Minibinder substitutions against an Alistipes DUF6291 protein

A phenylalanine on a strand of the target, the DUF6291 domain-containing protein from Alistipes, marked the middle of this site. The 69-residue minibinder paired its fourth strand with that strand and also met the neighbouring helices. All structures and binding effects here were computed, not measured in a laboratory.

Target sequence: MNKRNSFVFYRSFRVAMEGLLPSEYQMFMNAIVVYGLDRTLPDLPPELSRIFYDYCYPQLEADWVKWERRQSRKGGTR

Starting binder: SSFRFEEPEGGLPGLLEVDGQPYAMVPLAEAADVEAAEEIDEEEAEAVEYIVTKDSEALRRARAAAEAQ

This is the structural model for those sequences.
């Protein structure tokens, strides 16, 4: 249902990534991708979770809401 | 390594590999037909780094660019 083939990677996501330890990059980037494509909330350690919700989630979720509106206009989802 | 994060550079698409899954990273200007680019307004566009996509054509270009390096 909530499945896309693409998502927008915003500047705030890069800012978040630049603040991480190299050992954290894969886990954090995976969280961005999984939420961006499947809208599945990630299971992150507390420090990374806080950063994700501060820097990434707002734009990812805003884009999902826009996507939902487009689907409603095109498909009549009510 | 199952993680690669090679951002777009020099007009070439980037390559992202996470947990064994590949994605292309393309500049917004080259993503006109991609669903995620729909309804990005001008203010949002200034904040966009790139589009991450599973599109097979974009992936082929990204893999080719990565191998040329």
């Amino acid at each position: 249902m909530n499945k896309r083939n693409s998502f927008v990677f915003y500047r705030s996501f890069r800012v978040a990534m630049e603040g991480l330890l190299p050992s954290e990059y894969q886990m954090f980037m995976n969280a961005i991708v999984v939420y961006g494509l499947d809208r599945t909330l990630p299971d992150l350690p507390p420090e990374l979770s806080r950063i994700f919700y501060d820097y990434c989630y707002p734009q990812l979720e805003a884009d999902w809401v826009k996507w939902e509106r487009r689907q409603s206009r095109k498909g009549g989802t009510r | 390594s199952s993680f690669r994060f090679e951002e777009p550079e020099g007009g070439l698409p980037g390559l992202l590999e996470v947990d064994g899954q590949p994605y292309a990273m393309v500049p917004l200007a080259e993503a006109a037909d991609v669903e995620a680019a729909e309804e990005i307004d001008e203010e949002e566009a200034e904040a966009v780094e790139y589009i991450v996509t599973k599109d097979s054509e974009a992936l082929r270009r990204a893999r080719a660019a990565a191998e040329a390096q």

Substitutions refer to the binder. Each trial was compared with the parent sequence, the best design up to that point.

1. E46→D/Y50→R. E46 had hydrogen-bonded to target R11 through the backbone, and Y50 had paired with and leaned on target F9. The pair was predicted to be tolerated, and the parent sequence stayed. Both backbone bonds survived, and binder L12 and M25 met F9, perhaps replacing the tyrosine's packing.

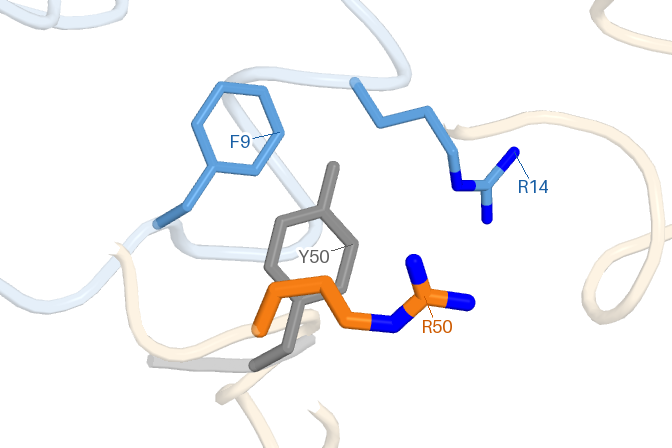
Y50→R near target F9 and R14, with the old side chain gray, the new one orange and target residues blue. These views use one predicted model apiece and draw its polar contacts as dashes; only those that persist from model to model count as bonds in the text.

2. F3→I. This first-strand phenylalanine had rested on target Y25, Q26 and M29. The variant was predicted to bind worse and was dropped. Isoleucine no longer touched Y25, suggesting that the ring's reach mattered.

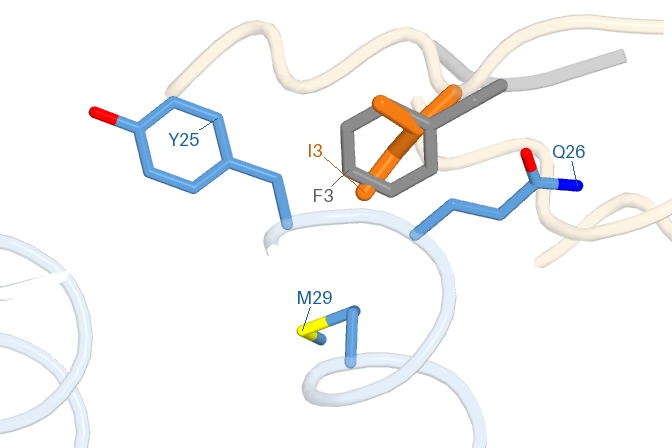
F3→I with target Y25, Q26 and M29.

3. Y23→F/V52→T. Y23 had covered target V33 and L37, while V52, in the pairing strand, had touched target F7 and F9. Worse binding was predicted, so neither was kept. F23 retained the tyrosine's contacts, but T52 lost F9. A polar hydroxyl probably suited this aromatic patch poorly.

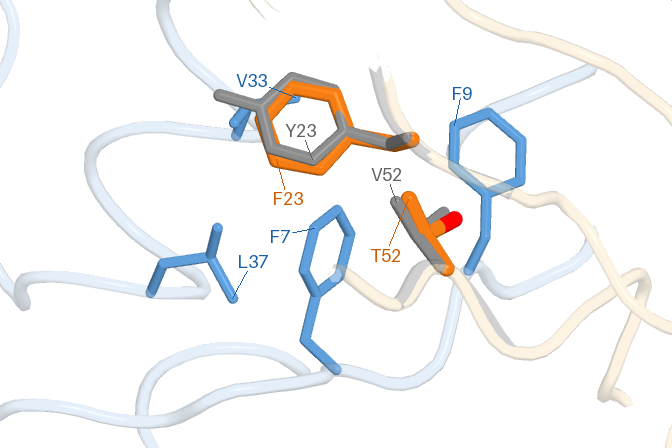
Y23→F/V52→T with target F7, F9, V33 and L37.

4. S2→W/F3→L. S2 had only grazed target Q26, next to F3 on its helical patch. The combination was predicted to be damaging and was discarded. Tryptophan found no lasting partner and leucine held only target M29, again pointing to the missing ring.

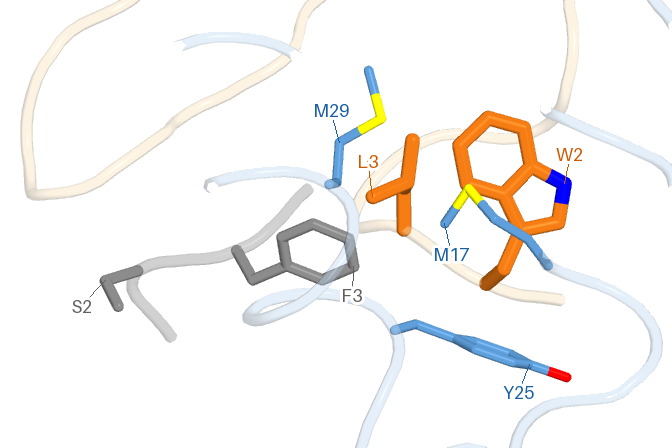
S2→W/F3→L near target M17, Y25 and M29, with the old binder overlaid on the new pose.

5. Y50→F/V52→E. These residues had formed backbone bonds with target F9 and F7, respectively, and packed against them. This design was predicted to bind far worse, leaving the parent sequence in place. The pose shifted and both positions lost their strand pairing. Placing a charge against the aromatic rings was the likelier cause, though it was not tested alone.

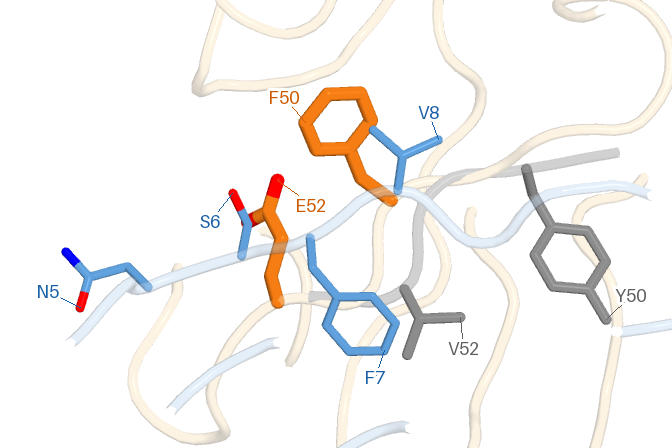
Y50→F/V52→E near target N5, S6, F7 and V8, with the old binder overlaid on the new pose.

6. E39→D/E49→D. E39, in the first helix, had touched target R70 and formed a salt bridge with target R73. E49 had lain along target F9 to R11 and bridged to target R14. Shortening both was predicted to be tolerated, but was not adopted. D39 bridged to R70 instead and D49 still reached R14, so the retained charges apparently sufficed.

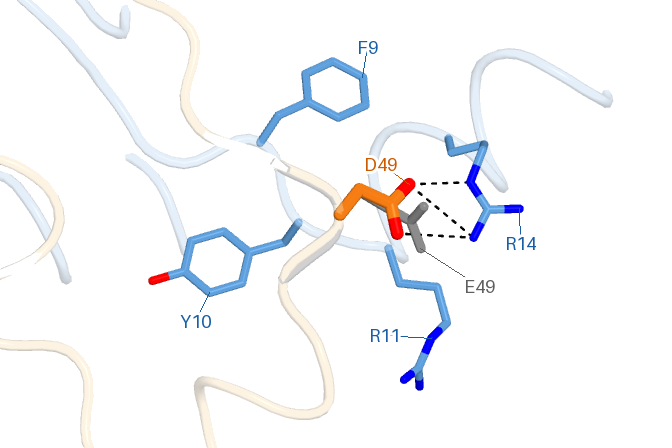
E49→D with target F9, Y10, R11 and R14.

7. E39→D/A47→V. E39 had faced target R70 and R73, and A47, in the second helix, had made only a backbone bond with target R11. The design was predicted to bind better and became the parent sequence. Valine added packing on R11, while D39 engaged target K66 and R70. Since E39→D had brought no gain in trial 6, valine plausibly helped, though neither was tried singly.

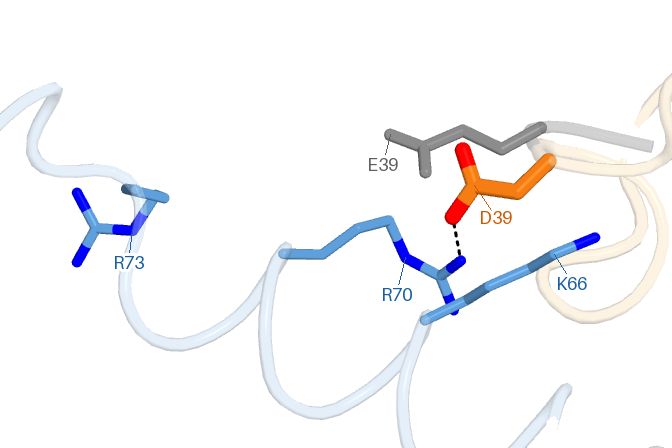
E39→D with target K66, R70 and R73.

8. S1→V/A36→Q. S1 had brushed target Q26, and A36, in the first helix, had nestled against target S6 and F7. The pair was predicted to be severely damaging and was rejected. V1 remained peripheral. Q36 hydrogen-bonded to S6 and reached target R4 but left F7, while binder E35 and E38 lost bonds to target W67 and R70. The larger side chain may have displaced the helix.

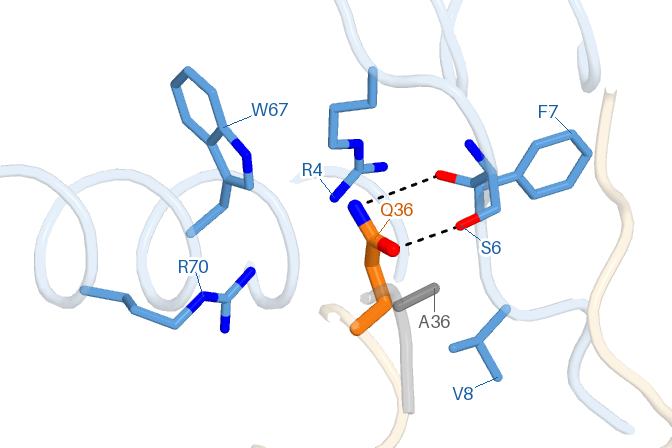
A36→Q with target R4, S6, F7, V8, W67 and R70.

9. V18→Y/E49→Y. V18, in the second strand, had touched target N30, and E49 had formed salt bridges with target R11 and R14. Predicted binding was essentially unchanged, and the parent sequence stood. Y18 spread over target V33, V34 and L37 and hydrogen-bonded to target D38, while Y49 kept the strand pairing without the salt bridges. Gains and losses may have cancelled.

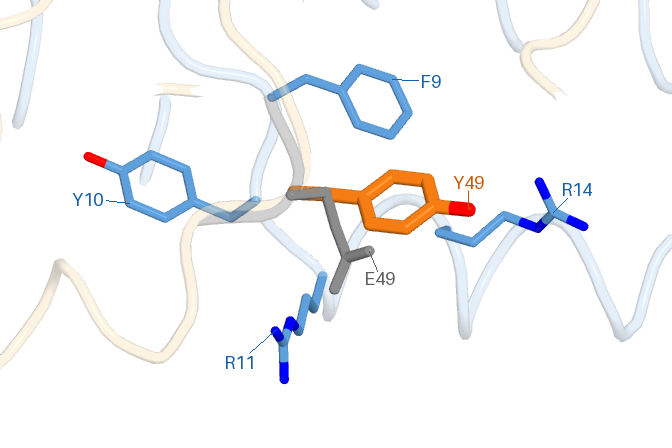
E49→Y with target F9, Y10, R11 and R14.

10. S1→T/E46→T. S1 had skimmed target Q26, and E46 had made its backbone bond to target R11. The variant was predicted to bind worse and was set aside. T1 had no stable contact and T46 kept the bond, so the contacts explained little. Losing negative charge near a basic surface was one possibility.

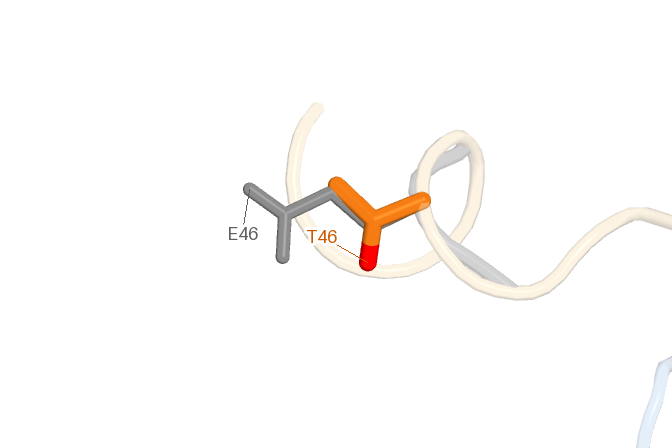
Close-up of E46→T.

11. F5→A/E38→L. F5 had lain against target M29, and E38 had formed a salt bridge with target R70. These substitutions were predicted to be tolerated, without displacing the parent sequence. A5 lost contact, but binder V18 moved onto M29 and L38 packed on R70, which may have compensated.

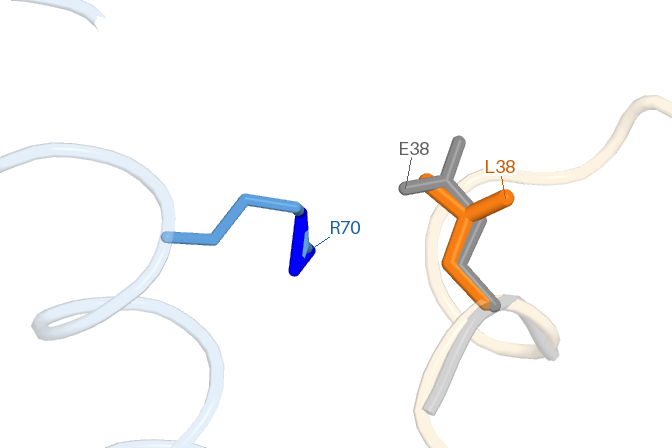
E38→L with target R70.

12. F3→D/T53→S. F3 had covered target Y25, Q26 and M29, and T53 had hydrogen-bonded to the backbone of target N5. Binding was predicted to be worse, and both were dropped. D3 left the patch and S53 lost the bond. Either loss could have been responsible.

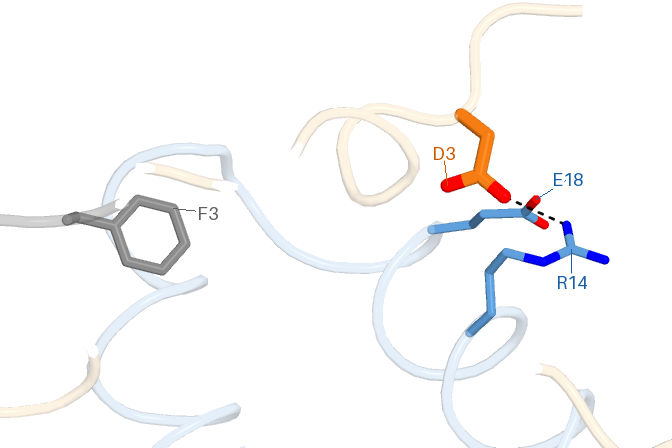
F3→D near target R14 and E18, with the old binder overlaid on the new pose.

13. V18→L/Y23→F. V18 had touched target N30, and Y23, in the third strand, target V33 and L37. The pair was predicted to be advantageous and was carried forward. Leucine spanned target M29, N30 and V33, while F23 kept the same partners. Fuller hydrophobic coverage by leucine was the likely benefit, although it was not isolated.

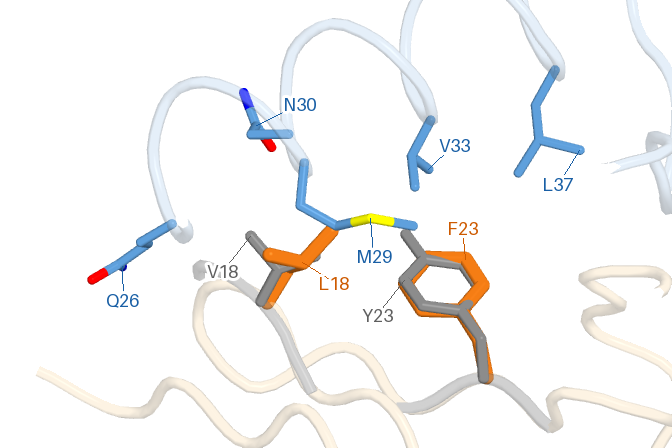
V18→L/Y23→F with target Q26, M29, N30, V33 and L37.

14. A37→Y. This first-helix alanine had made no lasting contact with the target. The variant was predicted to bind better and became the parent sequence. Tyrosine made none either, but binder E35 and D39 gained salt bridges to target R4. The effect was presumably indirect, perhaps through the seating of the helix.

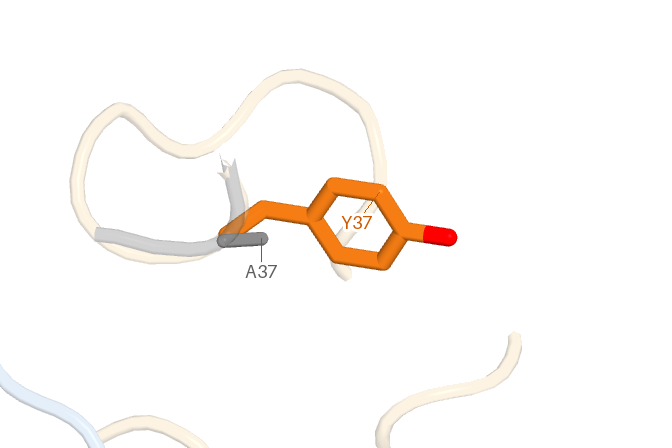
Close-up of A37→Y.

15. D41→R. D41, in the loop between the helices, had formed a salt bridge with target K66. Far worse binding was predicted, and the aspartate stayed. Arginine found no partner, and binder E35 lost its bridges to target R4 and R70. Repulsion from this basic region probably unsettled the nearby helix.

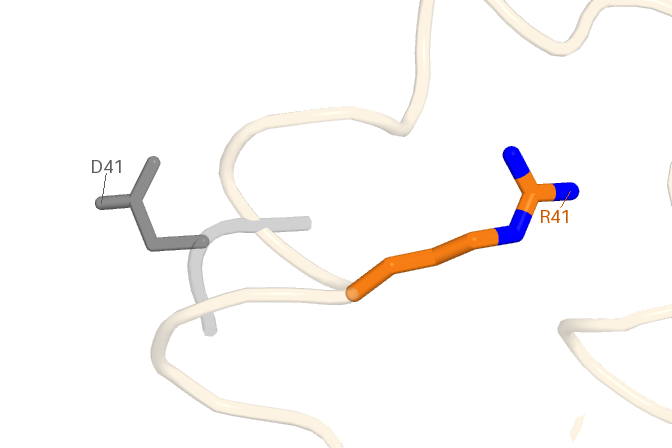
D41→R, with the old binder overlaid on the new pose.

16. F3→L/L18→S. F3 had rested on target Y25 and Q26, and L18 on target M29, N30 and V33. The combination was predicted to be strongly damaging and was not kept. L3 lost contact, and S18 hydrogen-bonded to N30 and touched V33 but left M29. A new polar bond apparently could not replace the lost packing.

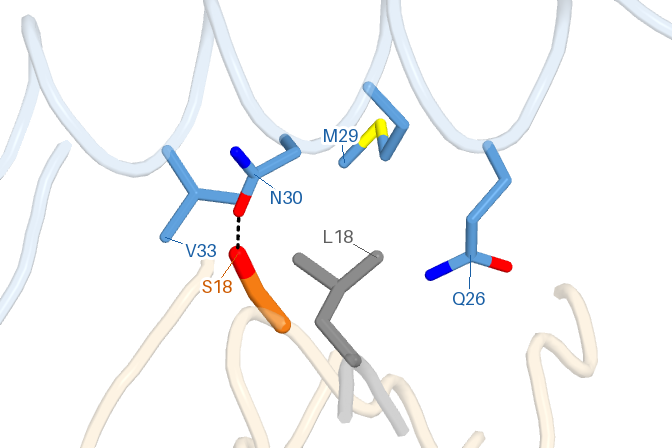
L18→S with target Q26, M29, N30 and V33.

The best design came from trial 14 and carried V18→L/Y23→F/A37→Y/E39→D/A47→V. It was predicted to bind far better than the start, with a confidently modelled interface.

Final binder: SSFRFEEPEGGLPGLLELDGQPFAMVPLAEAADVEAYEDIDEEEAEVVEYIVTKDSEALRRARAAAEAQ

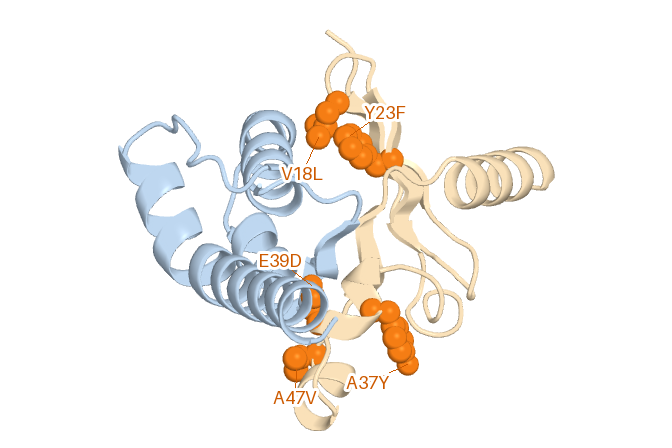
The final complex, with the target pale blue, the binder pale orange and substituted side chains as orange spheres.

The predictions favored intact backbone pairing from binder 49 to 54 along target N5 to F9, with nonpolar V52 against target F7 and F9. Binder positions 49 and 50 accepted other side chains while that pairing held. Against the target helix running from Y25 to L37, they favored a ring at binder 3 and sizeable hydrophobic residues at 18 and 23. They also favored acids at binder 39 and 41 facing target R4, K66 and R70, a small residue at 36, valine at 47 against target R11, and tyrosine at 37. The changes to avoid, several tested only in pairs, were replacing F3, putting polar residues at 52 or serine at 18, enlarging A36 and reversing the charge at 41.